# An antibody Fv against an archaeal ShKT domain protein

The target is a ShKT domain-containing protein from unclassified Candidatus Altiarchaeales, and the sequence may represent just one domain.

Target: MNSDCGSSSVSYYCKIELLGDEHQPTVRGDAVYRVTTVPICRDPGTPWARCETIRRERLWDRCEEWEHCIDGCHTCVPKGCGCPS

Starting Fv: VH: DVQLQESGPSLVKPSQTLSLTCSVTGDSVTRRSWSWIRKFPGNRLEYMGYVRYSGITNYNPSLKSRISITRDTSKNQYYLDLNSVTTEDTATYYCANRALSYWGQGTLVTVSA VL: DIVLTQSPATLSVTPGNSVSLSCRASQSVSNFLHWYQQKSHESPRLLIKFASTLLSGIPSRFSGSGSGTDFTLSINSVETEDFGMYFCQQHAGYTLTFGGGTKLEIK

This is the structural model for those sequences.
């Protein structure tokens, strides 16, 4: 069973992105990426059963020009502010 | 170019819910943070709140118990719901991106018995 | 909340003259202050972002200056199309706030 391989987890990290569109990519800015790590059981109920980890990440939030990203924070925050709880 | 258009009733009775729609063209409603602003008689502007790219909302504390901002990605729209209105909620309501560089034309909502 | 105080409340000017509009913040906003124009029956229009950056398409007679708590919008040689309301706005905190506005009117 996938639950036998541990629990899913969520974390956040910061990346600099091109935040414009493909026709006028003009502005670079901070972005928050959300990472989900999901343990799964391959070949359950067989002698070859094994635990593997699927790591998925996606763009979660885009910072405005006056905002920044803090590693581990789930949201962009105003420059000079910390992560809200 | 991003364009915004407010729609909804122009007259709402006290104690009812004021519901407005912002239709967005030229961008996806989920690619930006979007806000609502209102202008009272006497030219005072009040920032009401926003919804982030992530779906997280932030509301003006003076409105926190009464305000809701939501999105519908299939219609490319976002919405304002303001509960339990009084005549003091009479204002012109604007939708805008969070940077306030794109504004709708505004819609006057009168709260009257 | 950060309070933005604009002065004067009303400014009367003859076209061709120059004016300065003041915006004072209750605490430092660094350069995270913007200026908007709103003419009668129109939506607000962003003129200047980050205290001094003039947006594309805005006439060069508009300029902004200041940082921290004291900010100025200057209009060199006012034209008849410039009359209306002017607002400052900050985003240094979690809640955006507007100033009370200055009405620019013909003398």
């Amino acid at each position: 069973m996938n639950s036998d391989c541990g629990s899913s987890s969520v974390s956040y990290y910061c990346k600099i992105e091109l935040l414009g569109d493909e026709h006028q990519p003009t502005v670079r800015g901070d972005a928050v990426y959300r990472v989900t790590t999901v343990p799964i059981c391959r070949d359950p109920g067989t002698p070859w059963a094994r635990c593997e980890t699927i790591r998925r990440e996606r763009l979660w939030d885009r910072c405005e020009e006056w905002e920044h990203c803090i590693d581990g924070c789930h949201t962009c925050v105003p420059k000079g502010c910390g992560c809200p709880s | 170019d991003v364009q915004l258009q407010e729609s909804g009733p122009s007259l709402v009775k006290p104690s009812q819910t004021l519901s407005l729609t912002c239709s967005v063209t030229g961008d996806s409603v989920t690619r930006r943070s979007w806000s609502w602003i209102r202008k009272f008689p006497g030219n005072r502007l009040e920032y009401m709140g926003y919804v982030r790219y992530s779906g997280i909302t932030n509301y003006n504390p003076s409105l926190k118990s009464r305000i809701s901002i939501t999105r519908d990605t299939s219609k490319n729209q976002y919405y304002l719901d303001l509960n339990s209105v009084t005549t003091e909620d009479t204002a012109t309501y604007y939708c805008a991106n969070r940077a306030l560089s794109y504004w709708g034309q505004g819609t006057l909502v009168t709260v009257s018995a | 909340d950060i309070v933005l105080t604009q002065s004067p409340a009303t400014l009367s000017v003859t076209p061709g003259n120059s004016v300065s509009l003041s915006c004072r913040a209750s605490q430092s906003v660094s350069n995270f202050l913007h200026w908007y124009q709103q003419k009668s029956h129109e939506s607000p229009r962003l003129l200047i972002k980050f205290a001094s950056t003039l947006l594309s398409g805005i006439p060069s007679r508009f300029s902004g200056s200041g940082s921290g708590t004291d900010f100025t919008l200057s209009i060199n040689s006012v034209e008849t199309e410039d009359f209306g309301m002017y607002f400052c706005q900050q985003h240094a905190g979690y809640t955006l706030t507007f100033g009370g506005g200055t009405k620019l009117e013909i003398k």

The site runs from a strand, W60 to R62, through an acidic loop surrounding W66, to a loop stretch between H74 and P84. Binder residues are marked heavy or light and numbered sequentially along each chain; all others belong to the target. The structures are models, so every effect on binding is a prediction rather than a measurement.

## CDR-L3 and CDR-H2

What does light G93->K do in CDR-L3? The variant ranks level with the starting design, which remains the running best. Glycine grazes P78, and lysine only brushes P78 and C81, so the added charge finds no partner.

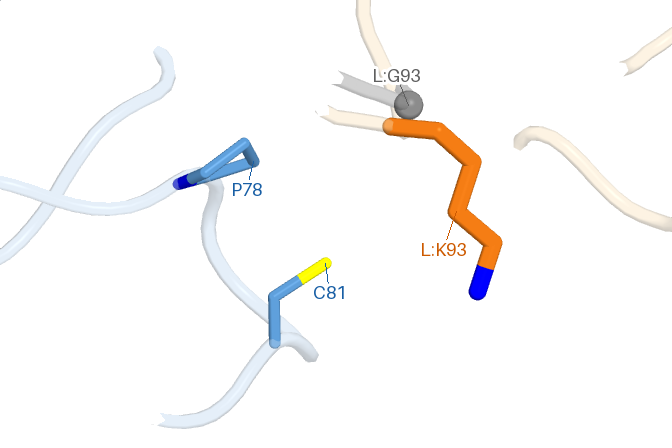
Light G93->K near P78 and C81, with the old side chain gray, the new one orange and target residues blue. Each close-up shows one of several predicted models, with close polar atoms joined by dashes; the text goes by what most predictions agree on, which may be fewer bonds.

How does heavy Y53->F fare in CDR-H2? Predicted binding is essentially unchanged. Both rings lie against L59, W60, D61 and R62, suggesting that the tyrosine hydroxyl adds little.

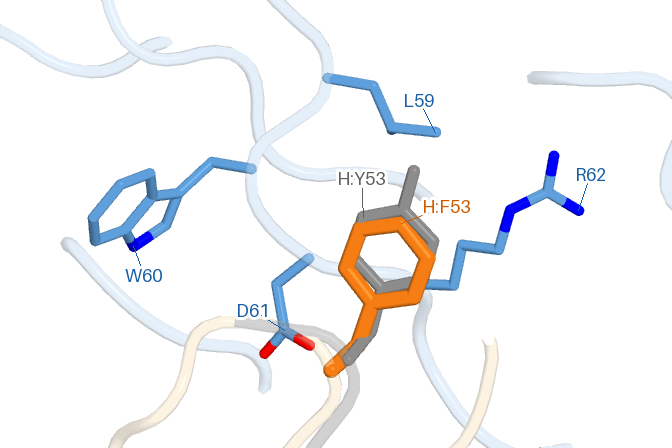
Heavy Y53->F beside L59, W60, D61 and R62.

What about heavy R52->K + light G93->N, in CDR-H2 and CDR-L3? The pair ranks alongside the running best. Lysine keeps arginine's salt bridges to D61 and E67 and its hydrogen bond to T75, but trades a bond to the R62 backbone for one to the C76 backbone. Asparagine skims P78 and C81, and heavy S54 loses contact with D61. Retaining a positive charge between the acids probably matters.

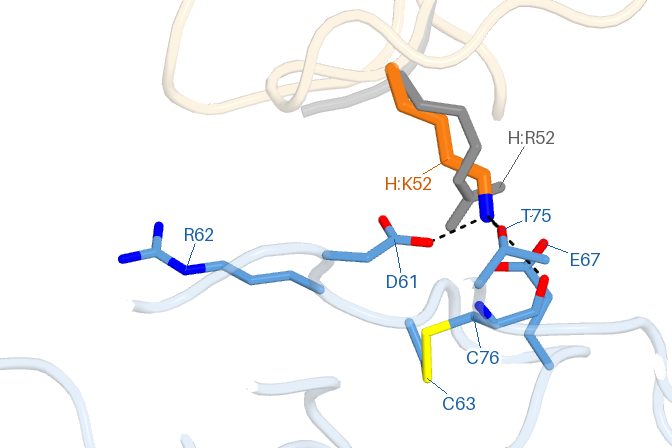
Heavy R52->K among D61, R62, E67, T75 and C76.

## The acidic loop and its neighbors

Does light F50->N, in CDR-L2, change anything? The ranking hardly moves. Phenylalanine rests against E65 and W66, whereas asparagine hydrogen-bonds to E65, so a polar contact may compensate for lost packing.

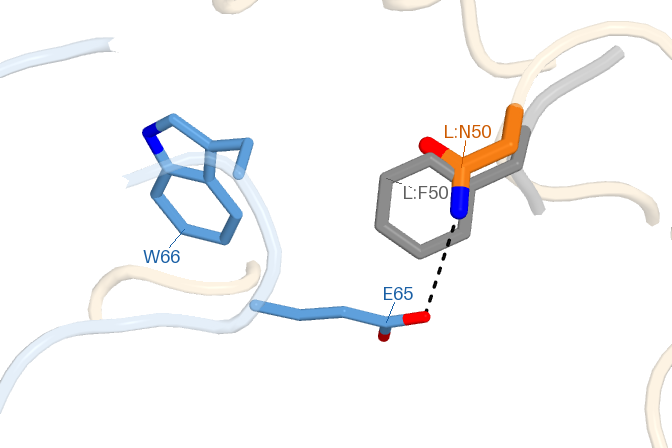
Light F50->N beside E65 and W66.

What happens with heavy R31->G in CDR-H1? Expected affinity stays about the same. Arginine hydrogen-bonds to R62 through its backbone but also brings two positive charges together. Glycine hardly reaches R62, and the lost bond and relieved repulsion may cancel.

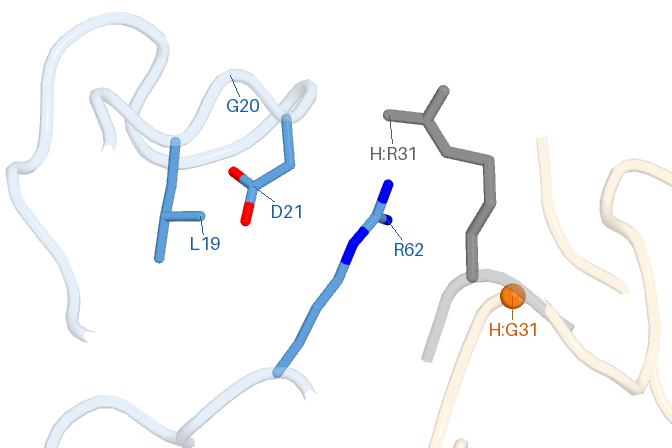
Heavy R31->G near R62 and G20.

Where does light Y94->D, in CDR-L3, leave the design? It comes out behind in the prediction. Tyrosine lies against P78 and C81 and hydrogen-bonds to the G82 backbone. The variant cannot be placed reliably, so its contacts are unknown, though a short, negative side chain plausibly suits this largely nonpolar patch poorly.

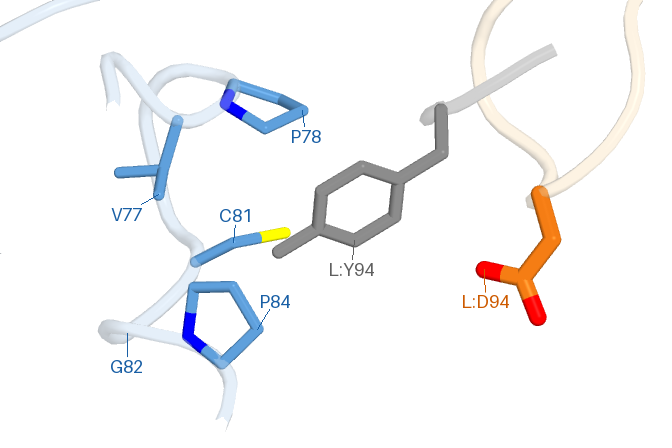
Light Y94->D with V77, P78, C81, G82 and P84.

How does heavy Y53->H compare? It ranks about even with the running best. Histidine keeps tyrosine's contacts with L59, D61 and R62, and replaces packing against W60 with a hydrogen bond to its backbone. The strand apparently accepts a more polar ring.

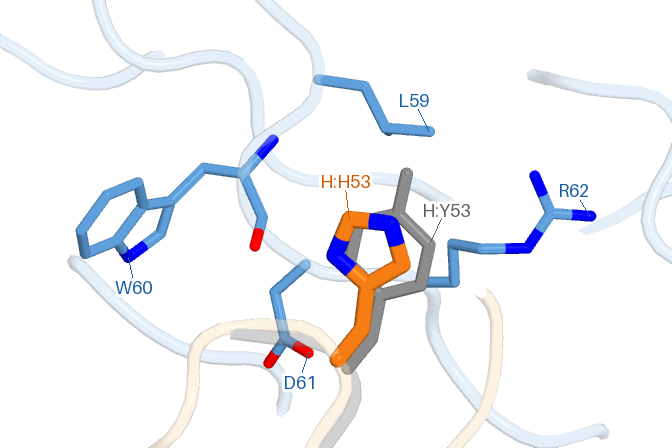
Heavy Y53->H beside L59, W60, D61 and R62.

And light H91->M, in CDR-L3? No real change in affinity is predicted. Histidine and methionine both lean on W66, so this contact does not seem to require a ring.

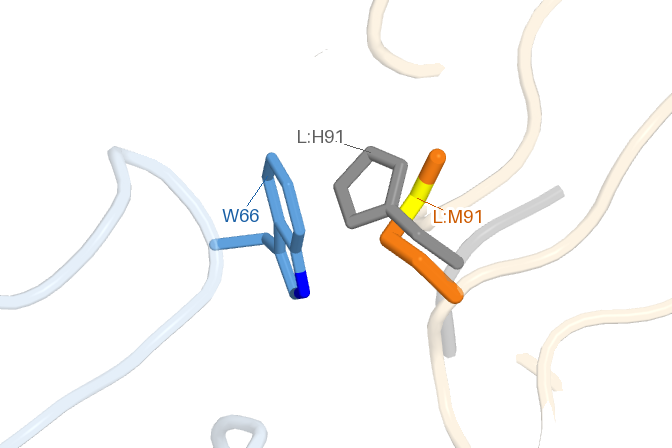
Light H91->M next to W66.

## Around H74, W66 and the strand

What follows from heavy I56->E in CDR-H2? This mutation is expected to enhance affinity, and the variant becomes the running best. Isoleucine only grazes H74 and T75, while glutamate hydrogen-bonds to H74. Giving that histidine a polar partner probably outweighs the accompanying loss of heavy R52's bond to the R62 backbone.

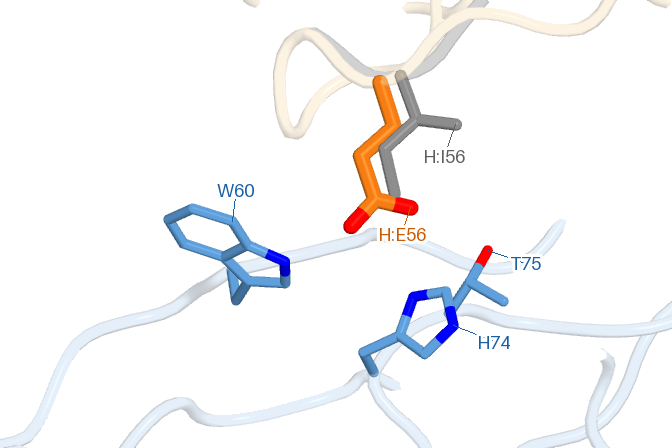
Heavy I56->E near W60, H74 and T75.

With E56 in place, what does heavy R98->H do in CDR-H3? The variant ranks higher and takes over as the running best. Arginine lies against W66 and forms a salt bridge with E67. Histidine gives up the bridge but meets both E64 and W66, and heavy R52 regains its bond to the R62 backbone. A compact ring may fit this loop well enough to outweigh the lost charge pair.

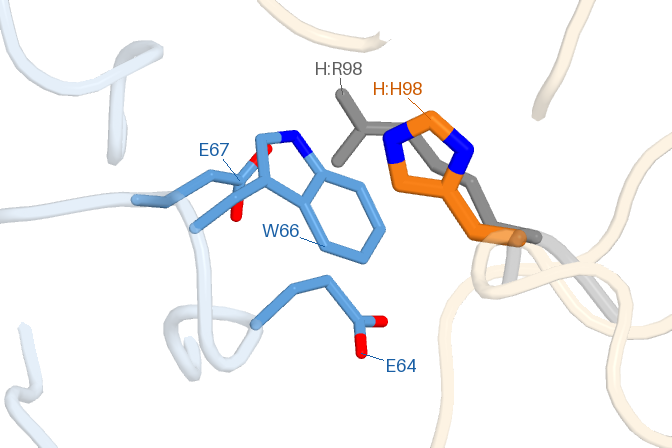
Heavy R98->H among E64, W66 and E67.

How does this design respond to heavy S54->R in CDR-H2? It is predicted to bind far worse. In the running best, serine sits against W60, and their backbones share a hydrogen bond. Arginine still touches W60 but loses that bond, while heavy R31 loses its bonds to R62 and the G20 backbone. The long side chain probably disturbs the close fit along the strand.

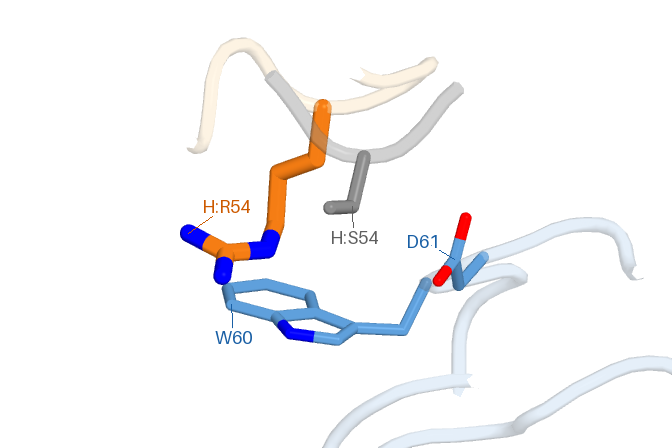
Heavy S54->R beside W60 and D61.

What does heavy Y53->L bring? The ranking holds roughly steady. Leucine keeps contact with W60, D61 and R62 but not L59, and heavy R31 loses its bond to G20. An aromatic ring appears optional here.

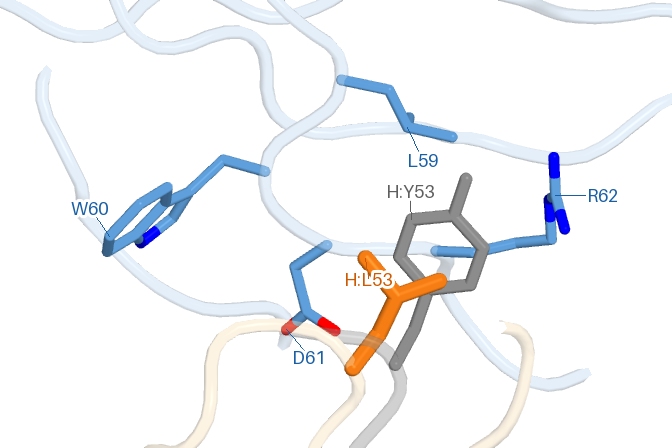
Heavy Y53->L beside L59, W60, D61 and R62.

What comes of heavy Y53->I + light H91->T? The pair comes out ahead in the prediction, and both mutations join the running best. Isoleucine retains D61 and R62 while releasing L59 and W60, threonine takes histidine's place against W66, and heavy R31's bond to G20 disappears. These contacts do not explain the gain, and since neither mutation is tested alone, neither can take the credit.

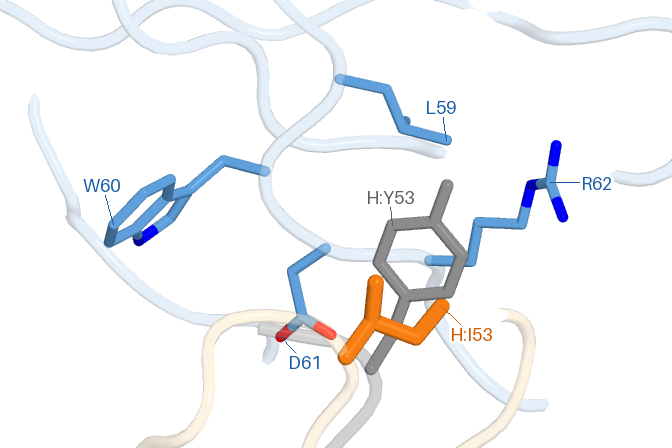
Heavy Y53->I beside L59, W60, D61 and R62.

How about heavy S54->M + heavy A99->F, in CDR-H2 and CDR-H3? This variant ranks far lower than the running best. Methionine still touches W60 but lacks serine's backbone bond, and phenylalanine contacts W66 as alanine does. Heavy I53 gains L59 and W60, yet heavy H98 loses the hydrogen bond to E67 that it has in the running best. The parallel with heavy S54->R suggests that bulk at position 54 is costly, although the phenylalanine may contribute too.

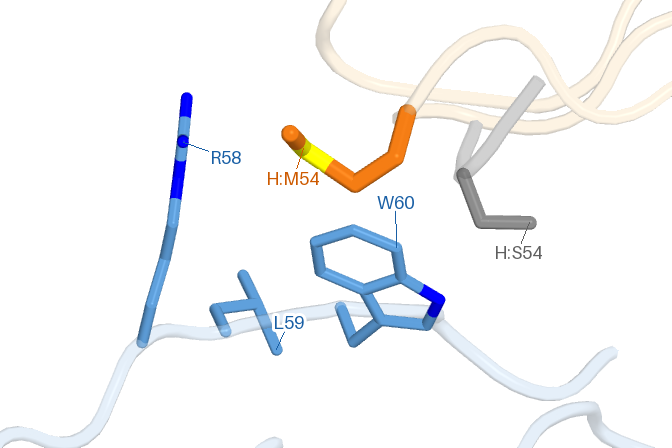
Heavy S54->M near R58, L59 and W60.

## The light-chain side

What is the effect of light L96->I in CDR-L3? The prediction is much the same. Both isomers only skim W66, and although light Y94 loses contact with P78, that seems to cost little.

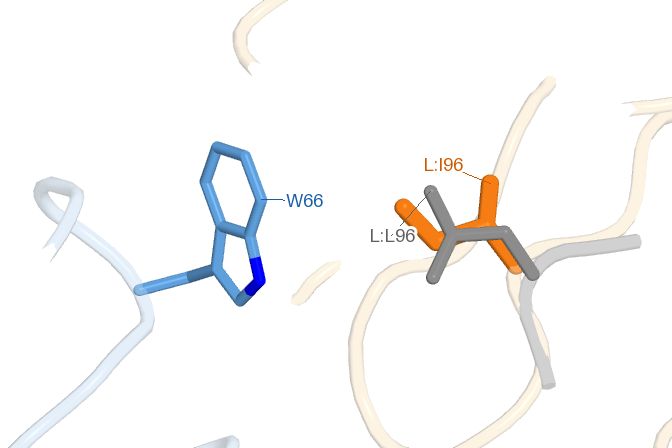
Light L96->I near W66.

Where does light Y94->R land? It ranks on a par with the running best. Tyrosine by now covers V77, P78, C81 and P84 and bonds to the G82 backbone, while arginine keeps only C81. The contacts leave this tolerance unexplained. Aspartate's poorer showing, in an earlier design, may reflect its negative charge or short reach more than the missing ring.

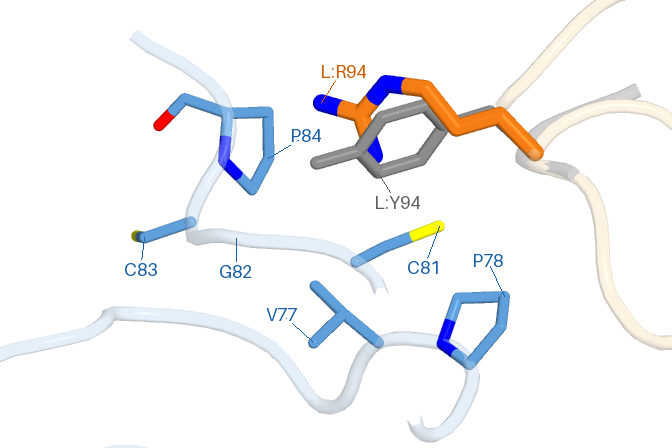
Light Y94->R with V77, P78, C81, G82 and P84.

What does light F50->R do? Predicted affinity barely shifts. Arginine gives up phenylalanine's contact with W66 but stays against E65 and forms a salt bridge with it. As with asparagine, a polar interaction seems to balance lost packing.

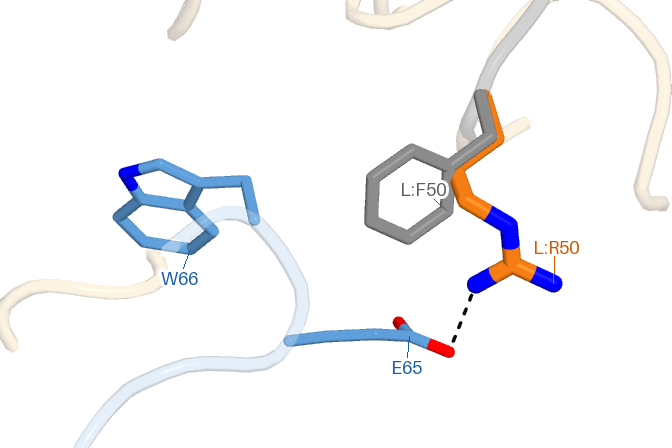
Light F50->R beside E65 and W66.

## The interface as a whole

The overall best carries heavy Y53->I + heavy I56->E + heavy R98->H + light H91->T. It is predicted to bind far better than the starting design, with moderate confidence in the modeled interface.

Final Fv: VH: DVQLQESGPSLVKPSQTLSLTCSVTGDSVTRRSWSWIRKFPGNRLEYMGYVRISGETNYNPSLKSRISITRDTSKNQYYLDLNSVTTEDTATYYCANHALSYWGQGTLVTVSA VL: DIVLTQSPATLSVTPGNSVSLSCRASQSVSNFLHWYQQKSHESPRLLIKFASTLLSGIPSRFSGSGSGTDFTLSINSVETEDFGMYFCQQTAGYTLTFGGGTKLEIK

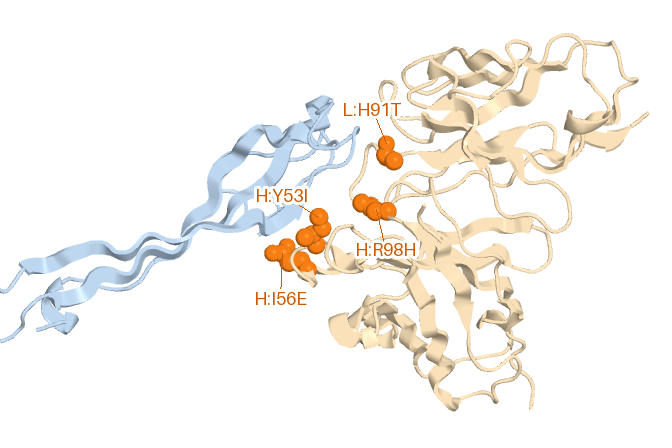
The final complex, with the target pale blue, the binder pale orange and side chains that differ from the start as orange spheres.

What does this target want from a binder? The predictions favor a small residue at heavy 54, where serine accompanies a backbone bond to W60, and glutamate at heavy 56 to pair with H74. At heavy 98 they prefer histidine to arginine against E64, W66 and E67. Positive side chains meet the acids, with heavy R52 bridging D61 and E67 and light framework K49 pairing with E65, though neither charge is ever removed to test it.

W66 is the hub of the modeled packing, surrounded by heavy H98 and A99 and light F32, F50 and T91. Heavy 53 and light 91 accept varied side chains, with isoleucine and threonine favored as a pair. Light 50 tolerates aromatic, amide or basic groups facing E65, and light 94 takes tyrosine or arginine beside C81. The predictions argue against aspartate at light 94 and long side chains at heavy 54, and they give no support to enlarging heavy A99.